Mutating a designed minibinder against a cytoplasmic protein from Clavibacter

The target is a cytoplasmic protein from Clavibacter, a genus of bacteria that includes plant pathogens; the sequence used here may be only one domain of it. The binder is a minibinder of 73 residues, built mostly from helices. Every structure, contact and outcome described below is a model's prediction, and none of it has been measured at the bench.

Target sequence: MQTFLPYPDLAASMAVLDDKRLGKQRVETLQVMKALIVPGYGWQSHPVTRMWRGYRPALMEYQEATCAEWTRRGFADTCFEKTLAILAEVPEDLTAYTEGRFPQPPWWGREDMHRSHRSKLLAKAPELYRPAFPADPDDLDYVWPGASA

Starting binder sequence: SSEEFKKKAEKILERALELAKKKGAIDDNFTPEEFFEMYELFLEGSEDYSRENAEIFIEFFDDDIQEELRKLL

Structure prediction before any mutation:
């Protein structure tokens, strides 16, 4: 479980993901949104869920970028609608998202975190990611920034 | 065949869920049906139950669980 963000730029982050990992990212982001909203949902203790706690509109923007890149590549998507339906259970967050008035998480732009994501992508598929990340190490553990807890 | 890989994927998902619950990584009430829905969303109607897709999907889990699941591929 991860919300990959190799760069602070959403479009750049989604553009660099391979098709399979981008496709999976849509499902992972849906799961994180459910874990933030649905009581007792399966990923509630995971550090990725803690990262986004208090930042559901920003997570929806993240999903929007993920699903937009997926459909731009010519693939069908149902994860955007499903994620939005879950967000809509919290009307204040849905309003914040649709009005574009919401804070980013405080960890957004931390190079140690973004570098750890690039490193894990390199470890997973070096032939796909080394051209995009020529100088990054391939042996870092994920940095899990503290959420606003 | 595609049907053969589908059966392998279902077996992997059942084993993955069992391991994740045993390690406390996911709530005990997470159902196999919900987990199959996640895999189907990943496939988005392609019905491509290939080994490659199964290998990408198991990256959902931490490295130790992935290690166990690769033995089933």
């Amino acid at each position: 479980m991860q919300t990959f963000l190799p760069y602070p730029d959403l479009a750049a982050s989604m553009a660099v993901l391979d098709d399979k990992r981008l496709g999976k990212q849509r499902v992972e982001t849906l799961q994180v949104m459910k874990a933030l909203i649905v009581p007792g949902y399966g990923w509630q203790s995971h550090p990725v869920t803690r990262m986004w706690r208090g930042y559901r509109p920003a997570l929806m923007e993240y999903q929007e970028a993920t699903c937009a890149e997926w459909t731009r590549r010519g693939f069908a998507d149902t994860c955007f609608e499903k994620t939005l339906a879950i967000l809509a259970e919290v009307p204040e967050d849905l309003t914040a998202y649709t009005e574009g008035r919401f804070p980013q998480p405080p960890w957004w732009g931390r190079e140690d975190m973004h570098r750890s994501h690039r490193s894990k992508l390199l470890a997973k598929a070096p032939e796909l990611y080394r051209p995009a990340f020529p100088a990054d190490p391939d042996d870092l553990d994920y940095v899990w920034p503290g959420a606003s807890a | 065949s595609s049907e053969e890989f589908k059966k392998k994927a279902e077996k992997i998902l059942e084993r993955a869920l069992e391991l994740a619950k045993k390690k406390g990584a996911i709530d005990d009430n997470f159902t196999p049906e919900e987990f199959f829905e996640m895999y189907e969303l990943f496939l988005e109607g392609s019905e491509d139950y290939s080994r490659e897709n199964a290998e990408i999907f198991i990256e959902f889990f931490d490295d130790d669980i992935q290690e166990e699941l690769r033995k089933l591929l």

The site on the target is made largely of helices, with several loops at its edges. Its helices present many positive side chains, among them Lys20, Arg21, Lys24, Arg26, Lys82, Lys120 and Lys124, with apolar Val27 and Leu30 set between them. One loop, from Gly40 to His46, carries the aromatic residues Tyr41 and Trp43. Another contributes Ala76, Asp77 and Thr78. The starting binder was modelled against this surface with its second and third helices and the loops beside them, while its first helix had no listed contact with the target. Each candidate below was made from the working design, meaning the best one so far, and was compared with it.

The first candidate carried E44K, in the loop that follows the binder's helix 2. Computed binding went down, and the starting design stayed in place. Glu44 had formed a salt bridge with target Arg26 and hydrogen bonds to both the side chain and the backbone of Thr78, although it also sat near the like-charged Asp77. Lys44 kept no steady contact with the target, and a new contact between binder Glu52 and target Lys20 did not make up for that. The likely reason is the loss of the negative charge that paired with Arg26.

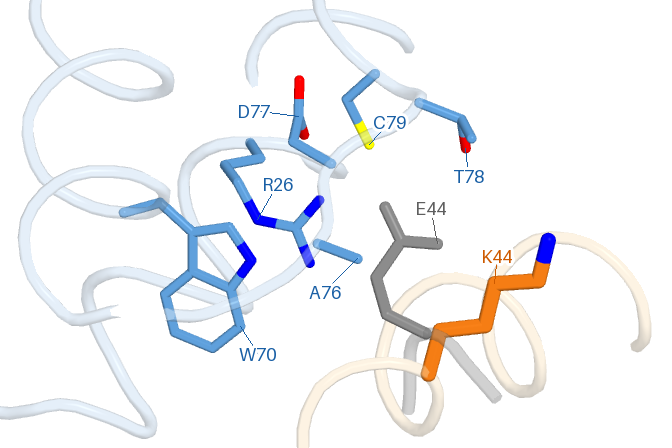
E44K in close-up, with the old side chain in gray, the new one in orange and target residues, including Arg26, Asp77 and Thr78, in blue. Only one of the repeated predictions is pictured each time, with dashes for its possible hydrogen bonds; some don't hold up in repeat predictions, and the text doesn't count them.

The next candidate combined F42E/F61I, the first mutation in helix 2 and the second in the loop after helix 3. It was strongly disfavored by the calculation, so neither change was kept. Phe42 had rested against target Lys24, and Phe61 against target Trp43. With both replaced, the model no longer placed the binder with confidence, so there are no new contacts to interpret. Two aromatic side chains were lost at once, which may have mattered, but the pair cannot show which loss did the damage.

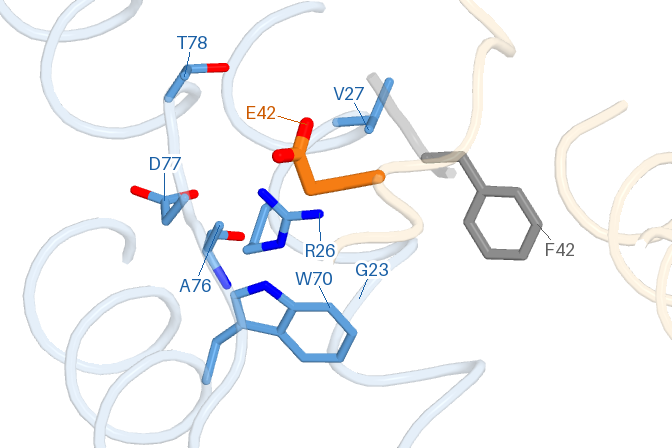
F42E laid onto the earlier design's pose, near target residues Gly23, Arg26 and Val27.

Position 42 in helix 2 was then changed again, this time alone, as F42M. Computed binding went up, and Met42 became part of the working design. Like the phenylalanine before it, the methionine packed against target Lys24. Elsewhere, binder Asp27 gained contact with Tyr41 and a side-chain hydrogen bond to the backbone of Gly42, and binder Met38 reached Trp43, while the salt bridge from binder Asp63 to Lys120 was lost. Methionine is apolar and flexible, which probably lets it lie along the carbon chain of a lysine without needing a ring.

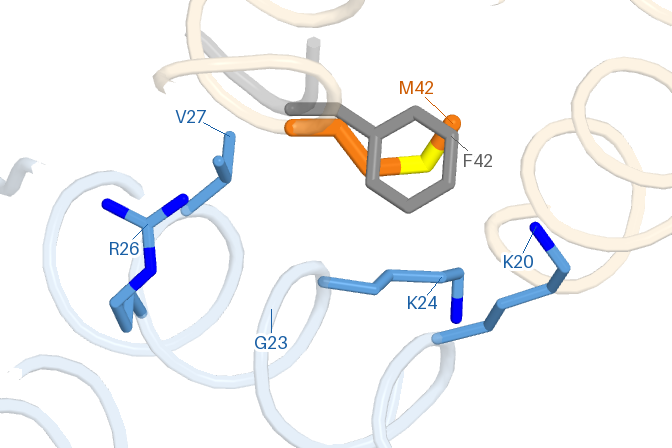
F42M beside target residues Lys20, Lys24 and Val27.

F30M came next, in the loop between helices 1 and 2. The calculation disfavored it, and Phe30 was retained. That phenylalanine had covered target Tyr41, Gly42 and Trp43, whereas Met30 touched only Tyr41. Binder Asp27 also lost its contact with Tyr41 and its side-chain hydrogen bond to the Gly42 backbone, and binder Glu34 lost a hydrogen bond to Tyr41. Some contacts appeared in exchange, including the return of the Asp63 salt bridge to Lys120. The simplest inference is that a flat aromatic ring suits this aromatic loop better than a flexible chain.

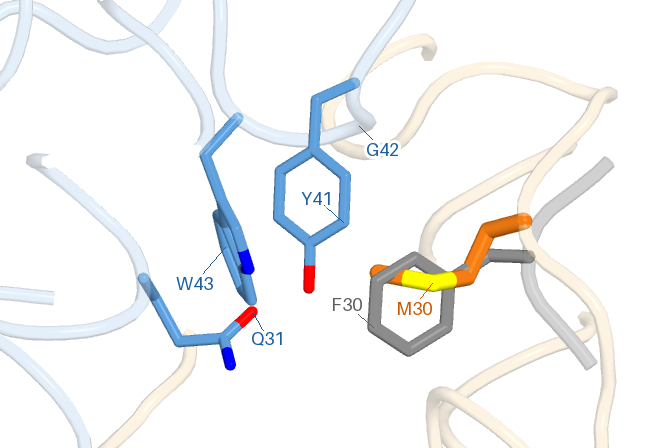
F30M beside target residues Gln31, Tyr41, Gly42 and Trp43.

Another candidate paired I26V/L41P, one mutation in the loop before helix 2 and the other within that helix. Computed binding fell sharply, and both were dropped. Ile26 had packed on target Gly42 and Trp43. Leu41 had packed on Cys79 and Lys82, while its backbone made a hydrogen bond to Arg26. The modelled complex lost its confident placement. Proline tends to disrupt a helix, so L41P is a plausible cause, but the smaller valine arrived with it and neither was tested alone.

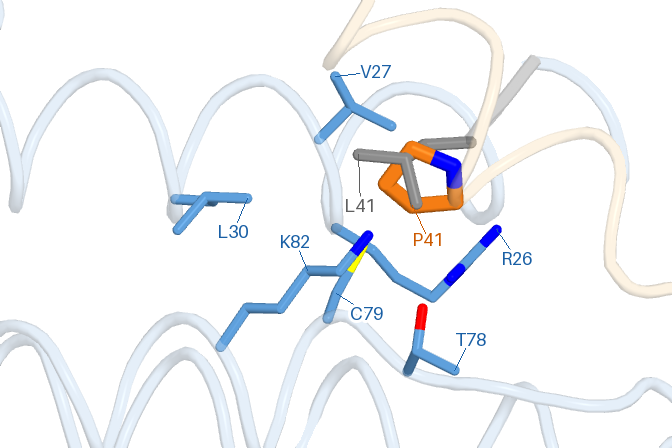
L41P beside target residues Arg26, Cys79 and Lys82.

E52Q/E59S altered two positions on helix 3. This double mutant was also strongly disfavored by the calculation, and the working design did not change. Glu52 had lain against target Lys20, and Glu59 had formed salt bridges with Arg21 and Lys124. Once both were replaced, no reliable arrangement of the two proteins was predicted. Both mutations removed a negative charge from a strongly positive part of the target, which probably hurt, though their separate shares cannot be told from this pair.

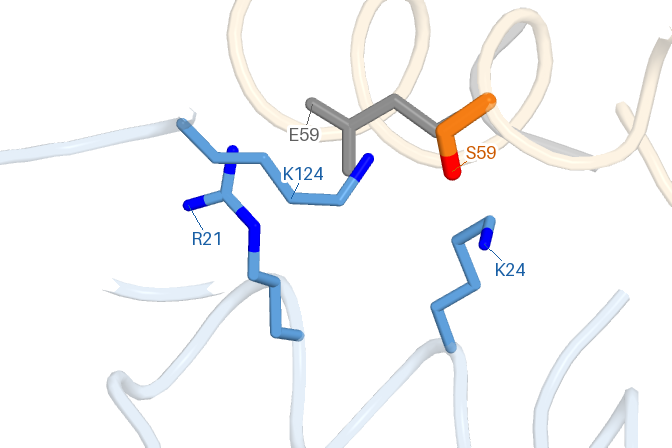
E59S laid onto the earlier design's pose, near target residues Arg21, Lys24 and Lys124.

K7E reversed a charge on helix 1. Computed binding was essentially unchanged, and Lys7 was kept. Neither the lysine nor the glutamate had a steady contact with the target. The likely explanation is simply distance: a side chain this far from the interface has little direct influence on it.

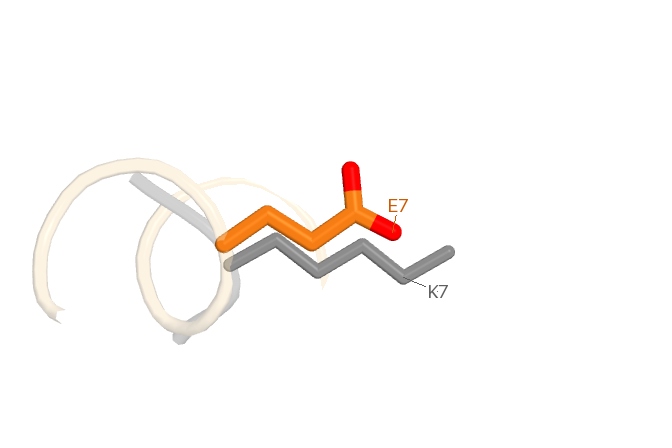
K7E on helix 1, with no target residue close enough to be drawn.

Position 44 was revisited with E44V. Again computed binding went down, and Glu44 stayed. Val44 did find neighbors on the target, packing on Lys20, Trp70 and Phe75. In return the design gave up the salt bridge to Arg26 and both hydrogen bonds to Thr78. Contacts made by binder Asp27 also shifted, with those to Gly40 and Tyr41 lost and one to Gly42 gained. It appears that apolar contact could not replace the charge pairing with Arg26.

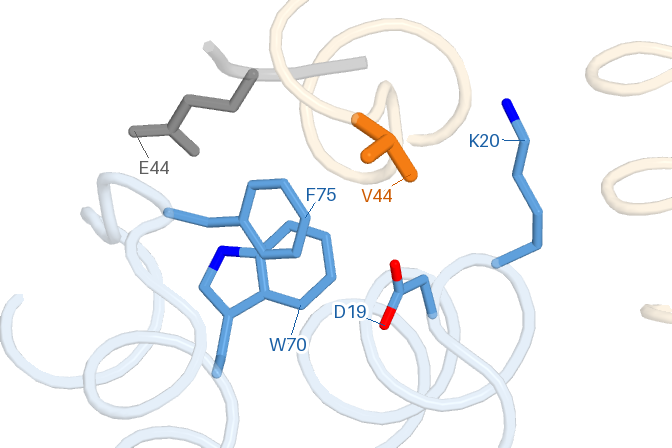
E44V, with the old binder laid onto the new pose, near target residues Lys20, Trp70 and Phe75.

E52L then tested position 52 of helix 3 by itself. The calculation disfavored it, so Glu52 remained. Leu52 still packed on target Lys20, just as the glutamate had, so the direct contact survived in kind. Further away, binder Asp27 lost its contact with Tyr41 and its side-chain hydrogen bond to the Gly42 backbone, while binder Asp63 regained its salt bridge to Lys120. A reasonable inference is that a negative charge beside Lys20 is worth more than an apolar side chain in the same place.

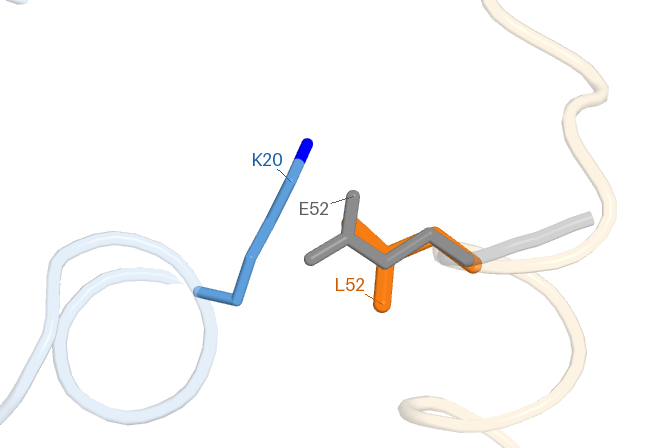
E52L beside target residue Lys20.

E34F/L41N brought together two mutations in helix 2. Computed binding dropped by a large margin, and neither was carried forward. Glu34 had made a hydrogen bond to target Tyr41; Phe34 packed on that tyrosine instead. Asn41 made a hydrogen bond to Lys82 and touched Val27, but the leucine's packing on Cys79 and its backbone bond to Arg26 were gone. The loop around binder Ile26 and Asp27 also changed its contacts, some lost and others new. Exchanging an apolar leucine for a polar asparagine may have been costly, but the pair leaves the blame shared.

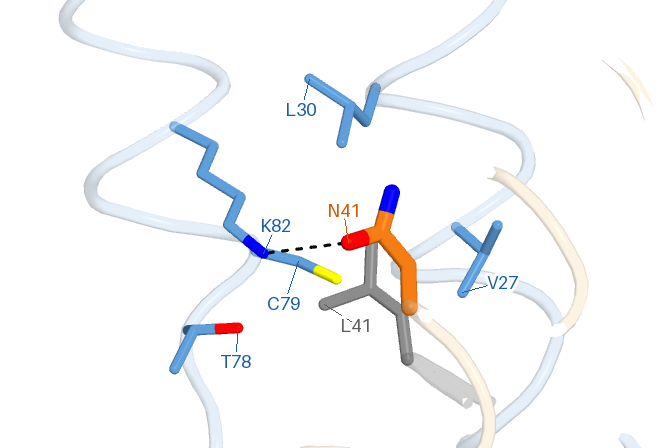
L41N beside target residues Val27, Cys79 and Lys82.

E44R placed a positive side chain in the loop after helix 2. It was disfavored by the calculation, and the glutamate was kept once more. Arg44 formed a salt bridge with target Asp19 and packed on Trp70 and Phe75, but it also sat close to the like-charged Lys20. The bonds to Arg26 and Thr78 were lost. So even a new salt bridge did not compensate in the model, which fits the inference that the negative charge facing Arg26 is what matters at this position.

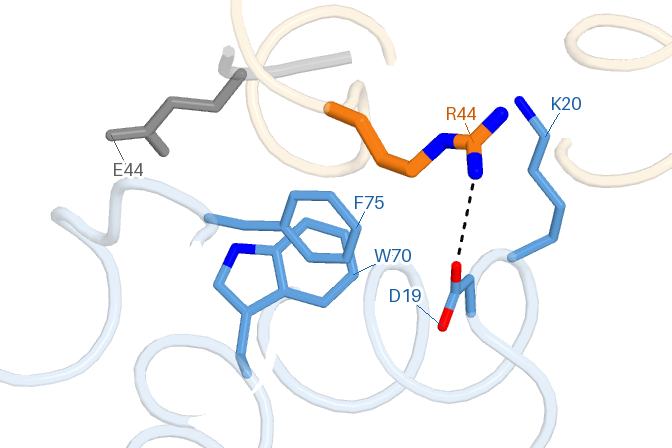
E44R, with the old binder laid onto the new pose, near target residues Asp19, Lys20 and Trp70.

I26L/F36L paired the loop before helix 2 with a position inside that helix. Computed binding went down, and the working design stood. Leu26 packed on the same target residues as the isoleucine, Gly42 and Trp43, and position 36 had no steady contact with the target before or after. Binder Asp27 lost its side-chain hydrogen bond to the Gly42 backbone, while binder Asp62 gained one to His46. These contacts do not clearly explain the result, and the two mutations were not separated.

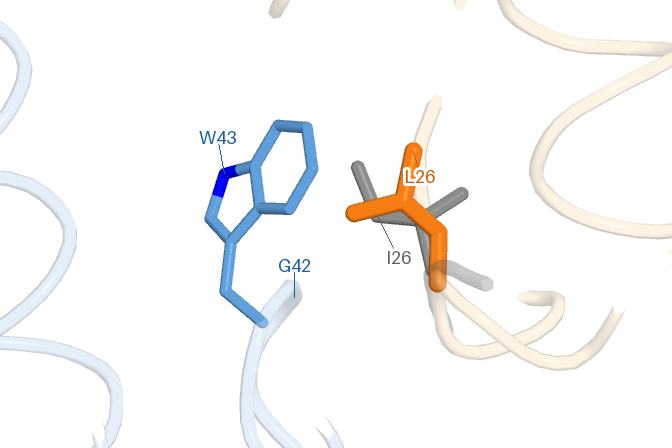
I26L beside target residues Gly42 and Trp43.

F30V/F57E changed the loop before helix 2 and a position on helix 3. The calculation disfavored this pair strongly, and both phenylalanines were retained. Phe30 had covered target Tyr41, Gly42 and Trp43, whereas Phe57 had only a marginal contact with Lys24. The binder could not be placed reliably in the new model. Losing the ring at position 30 is a likely contributor, given that F30M alone was also disfavored, but F57E may have added to the harm.

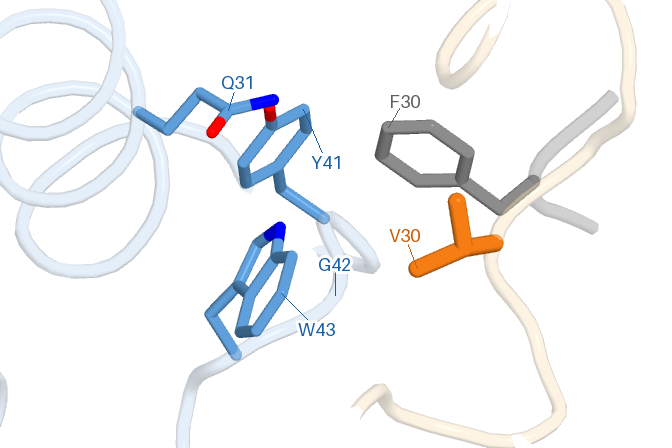
F30V beside target residues Gln31, Tyr41, Gly42 and Trp43.

F5E/A25E joined a mutation on helix 1 to one in the loop before helix 2. Computed binding went up, and both mutations entered the working design. Position 5 had no steady contact with the target in either version. Ala25 had been only at the margin of Gly42 and Trp43, while Glu25 packed on Trp43 and made a hydrogen bond to it. Binder Asp62 also gained a hydrogen bond to His46, and Glu52 lost its packing on Lys20. The longer, polar side chain at position 25 offers a plausible reason, but F5E came with it and may have contributed.

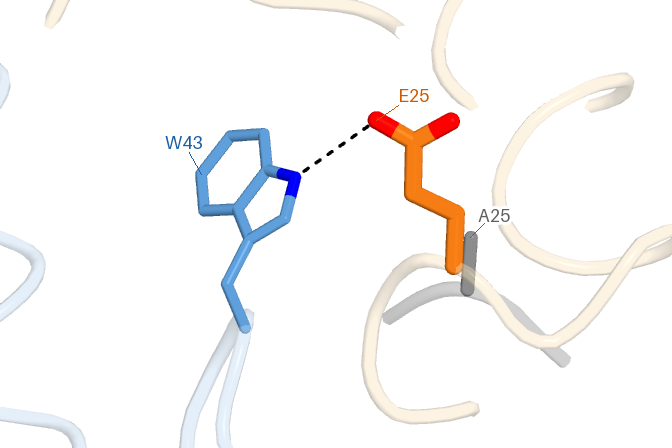
A25E beside target residue Trp43.

E25I followed, at the same loop position. It was disfavored by the calculation, so Glu25 stayed. Ile25 came only marginally close to target Gly42 and Trp43, and the hydrogen bond to Trp43 disappeared. Two others went with it, from binder Glu34 to Tyr41 and from Asp62 to His46, although Glu52 packed on Lys20 again. An apolar side chain cannot hydrogen-bond as glutamate does, which probably accounts for part of the drop.

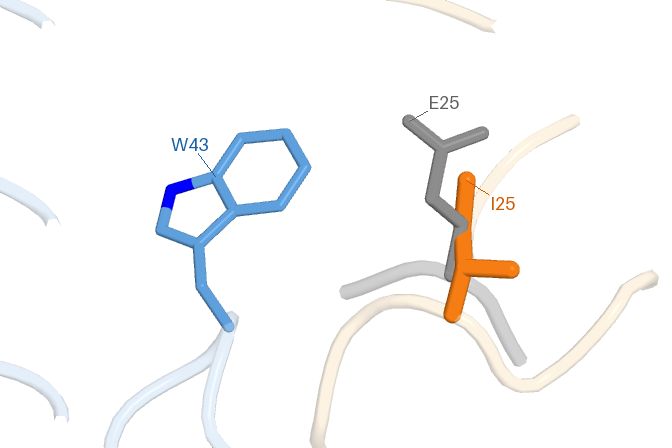
E25I beside target residue Trp43.

L43F enlarged a side chain near the end of helix 2. Computed binding held about level, and Leu43 was kept. The leucine had no steady contact with the target, whereas Phe43 packed on Lys20. The backbone of binder Met42 also gained a hydrogen bond to Arg26. Why these additions brought no predicted benefit is not evident from the contacts.

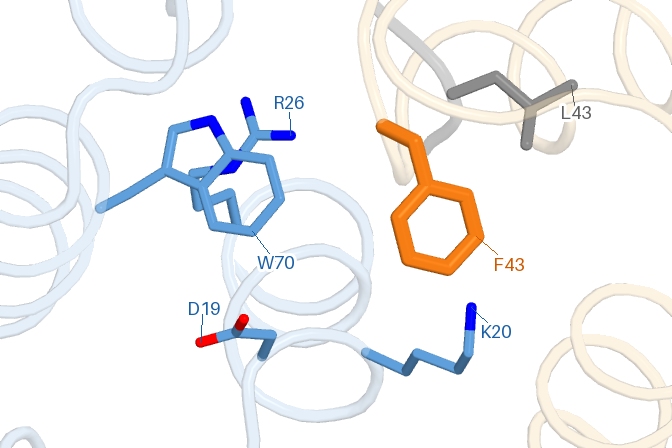
L43F beside target residues Asp19, Lys20, Arg26 and Trp70.

M38Q sat in the middle of helix 2. It caused a large fall in computed binding, and Met38 was retained. The methionine had packed on target Val27, Gln31 and Trp43, while Gln38 touched only Gln31. Binder Glu25 lost its hydrogen bond to Trp43, and binder Asp27 lost contact with Gly40 and Tyr41. The likely cause is polarity: glutamine is similar in length to methionine but much less suited to an apolar patch around Val27 and Trp43.

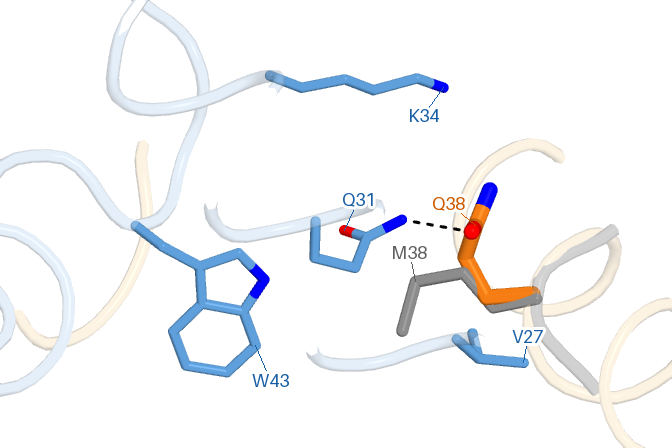
M38Q beside target residues Val27, Gln31, Lys34 and Trp43.

F35L, also in helix 2, replaced an aromatic side chain with a smaller apolar one. Computed binding went up, and Leu35 joined the working design. Phe35 had packed on target Trp43, but Leu35 hardly reached it, and the hydrogen bond from binder Glu34 to Tyr41 was lost as well. The interface therefore gave up contacts while the prediction improved. Nothing in the contacts explains this gain.

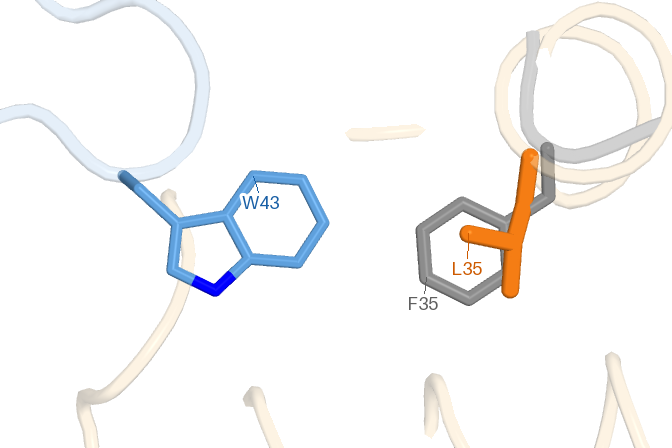
F35L beside target residue Trp43.

E59F returned to helix 3, this time with a single mutation. It was strongly disfavored by the calculation, and Glu59 was kept. The glutamate had formed salt bridges with target Arg21 and Lys124 and had packed on Lys124. With phenylalanine there, the model lost any confident placement of the binder. Removing a negative charge from between two positive residues is the probable reason.

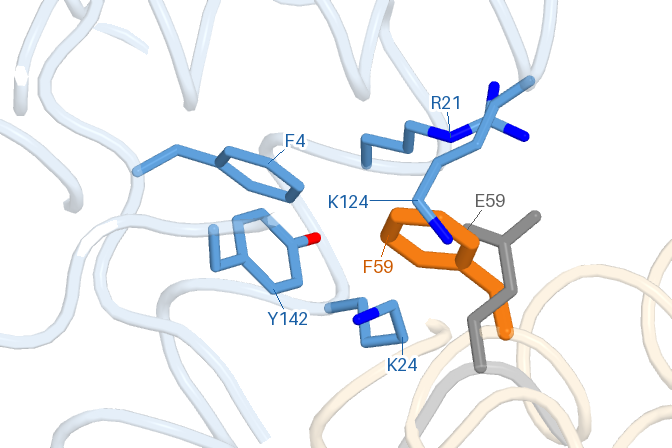
E59F laid onto the earlier design's pose, near target residues Arg21, Lys24 and Lys124.

The best design overall was therefore the one that had accumulated F42M, F5E/A25E and F35L. It was predicted to be far better than the starting design, with a confidently modelled interface.

Final binder sequence: SSEEEKKKAEKILERALELAKKKGEIDDNFTPEELFEMYELMLEGSEDYSRENAEIFIEFFDDDIQEELRKLL

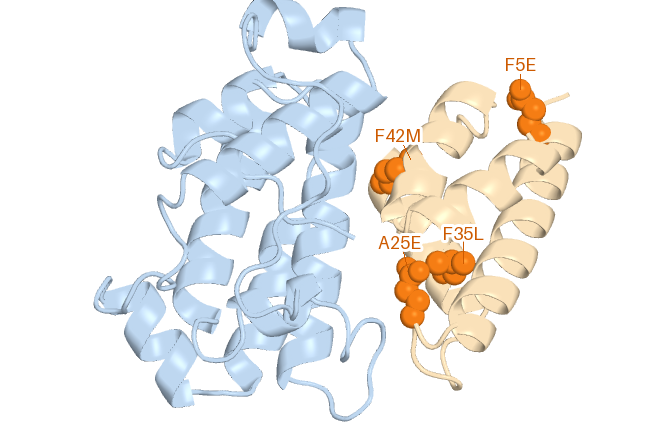
The whole final complex, with the target in pale blue, the binder in pale orange and the side chains that differ from the start as orange spheres.

Taken together, the predictions favor a binder that answers this target's positive helices with negative side chains and its aromatic loop with apolar and aromatic ones. Position 44 should be glutamate, facing Arg26 and Thr78: lysine, valine and arginine were each disfavored there, even when they found other contacts. Glutamate is also favored at position 59, between Arg21 and Lys124, where phenylalanine alone was very costly and serine failed as part of a pair. At position 52, near Lys20, glutamate was preferred to leucine, and glutamine appeared only in that same failed pair.

Around Tyr41 and Trp43, position 30 favors phenylalanine over methionine, and valine fared badly in combination. Position 38 needs an apolar side chain such as methionine to meet Val27 and Trp43; polar glutamine is best avoided. Position 25 favors glutamate over isoleucine beside Trp43, while its advantage over the original alanine was seen only together with F5E. At position 42, against Lys24, methionine was preferred to phenylalanine. Leucine was preferred to phenylalanine at position 35, for reasons that remain open.

Other lessons are less certain. Leu41, Ile26 and Phe61 all touch the target, and every candidate that changed them was disfavored, but always with a second mutation present. Keeping them is the cautious choice, as is keeping proline out of helix 2. Asp27, Asn53, Ile56, Phe60, Asp62 and Asp63 also contact the target in the final model, yet none was mutated, so their importance is untested. Positions 7 and 43 tolerated the one change tried at each, with no predicted gain. The broader caution is that a new contact is not a benefit in itself: several disfavored candidates gained some, and F35L was favored while losing them.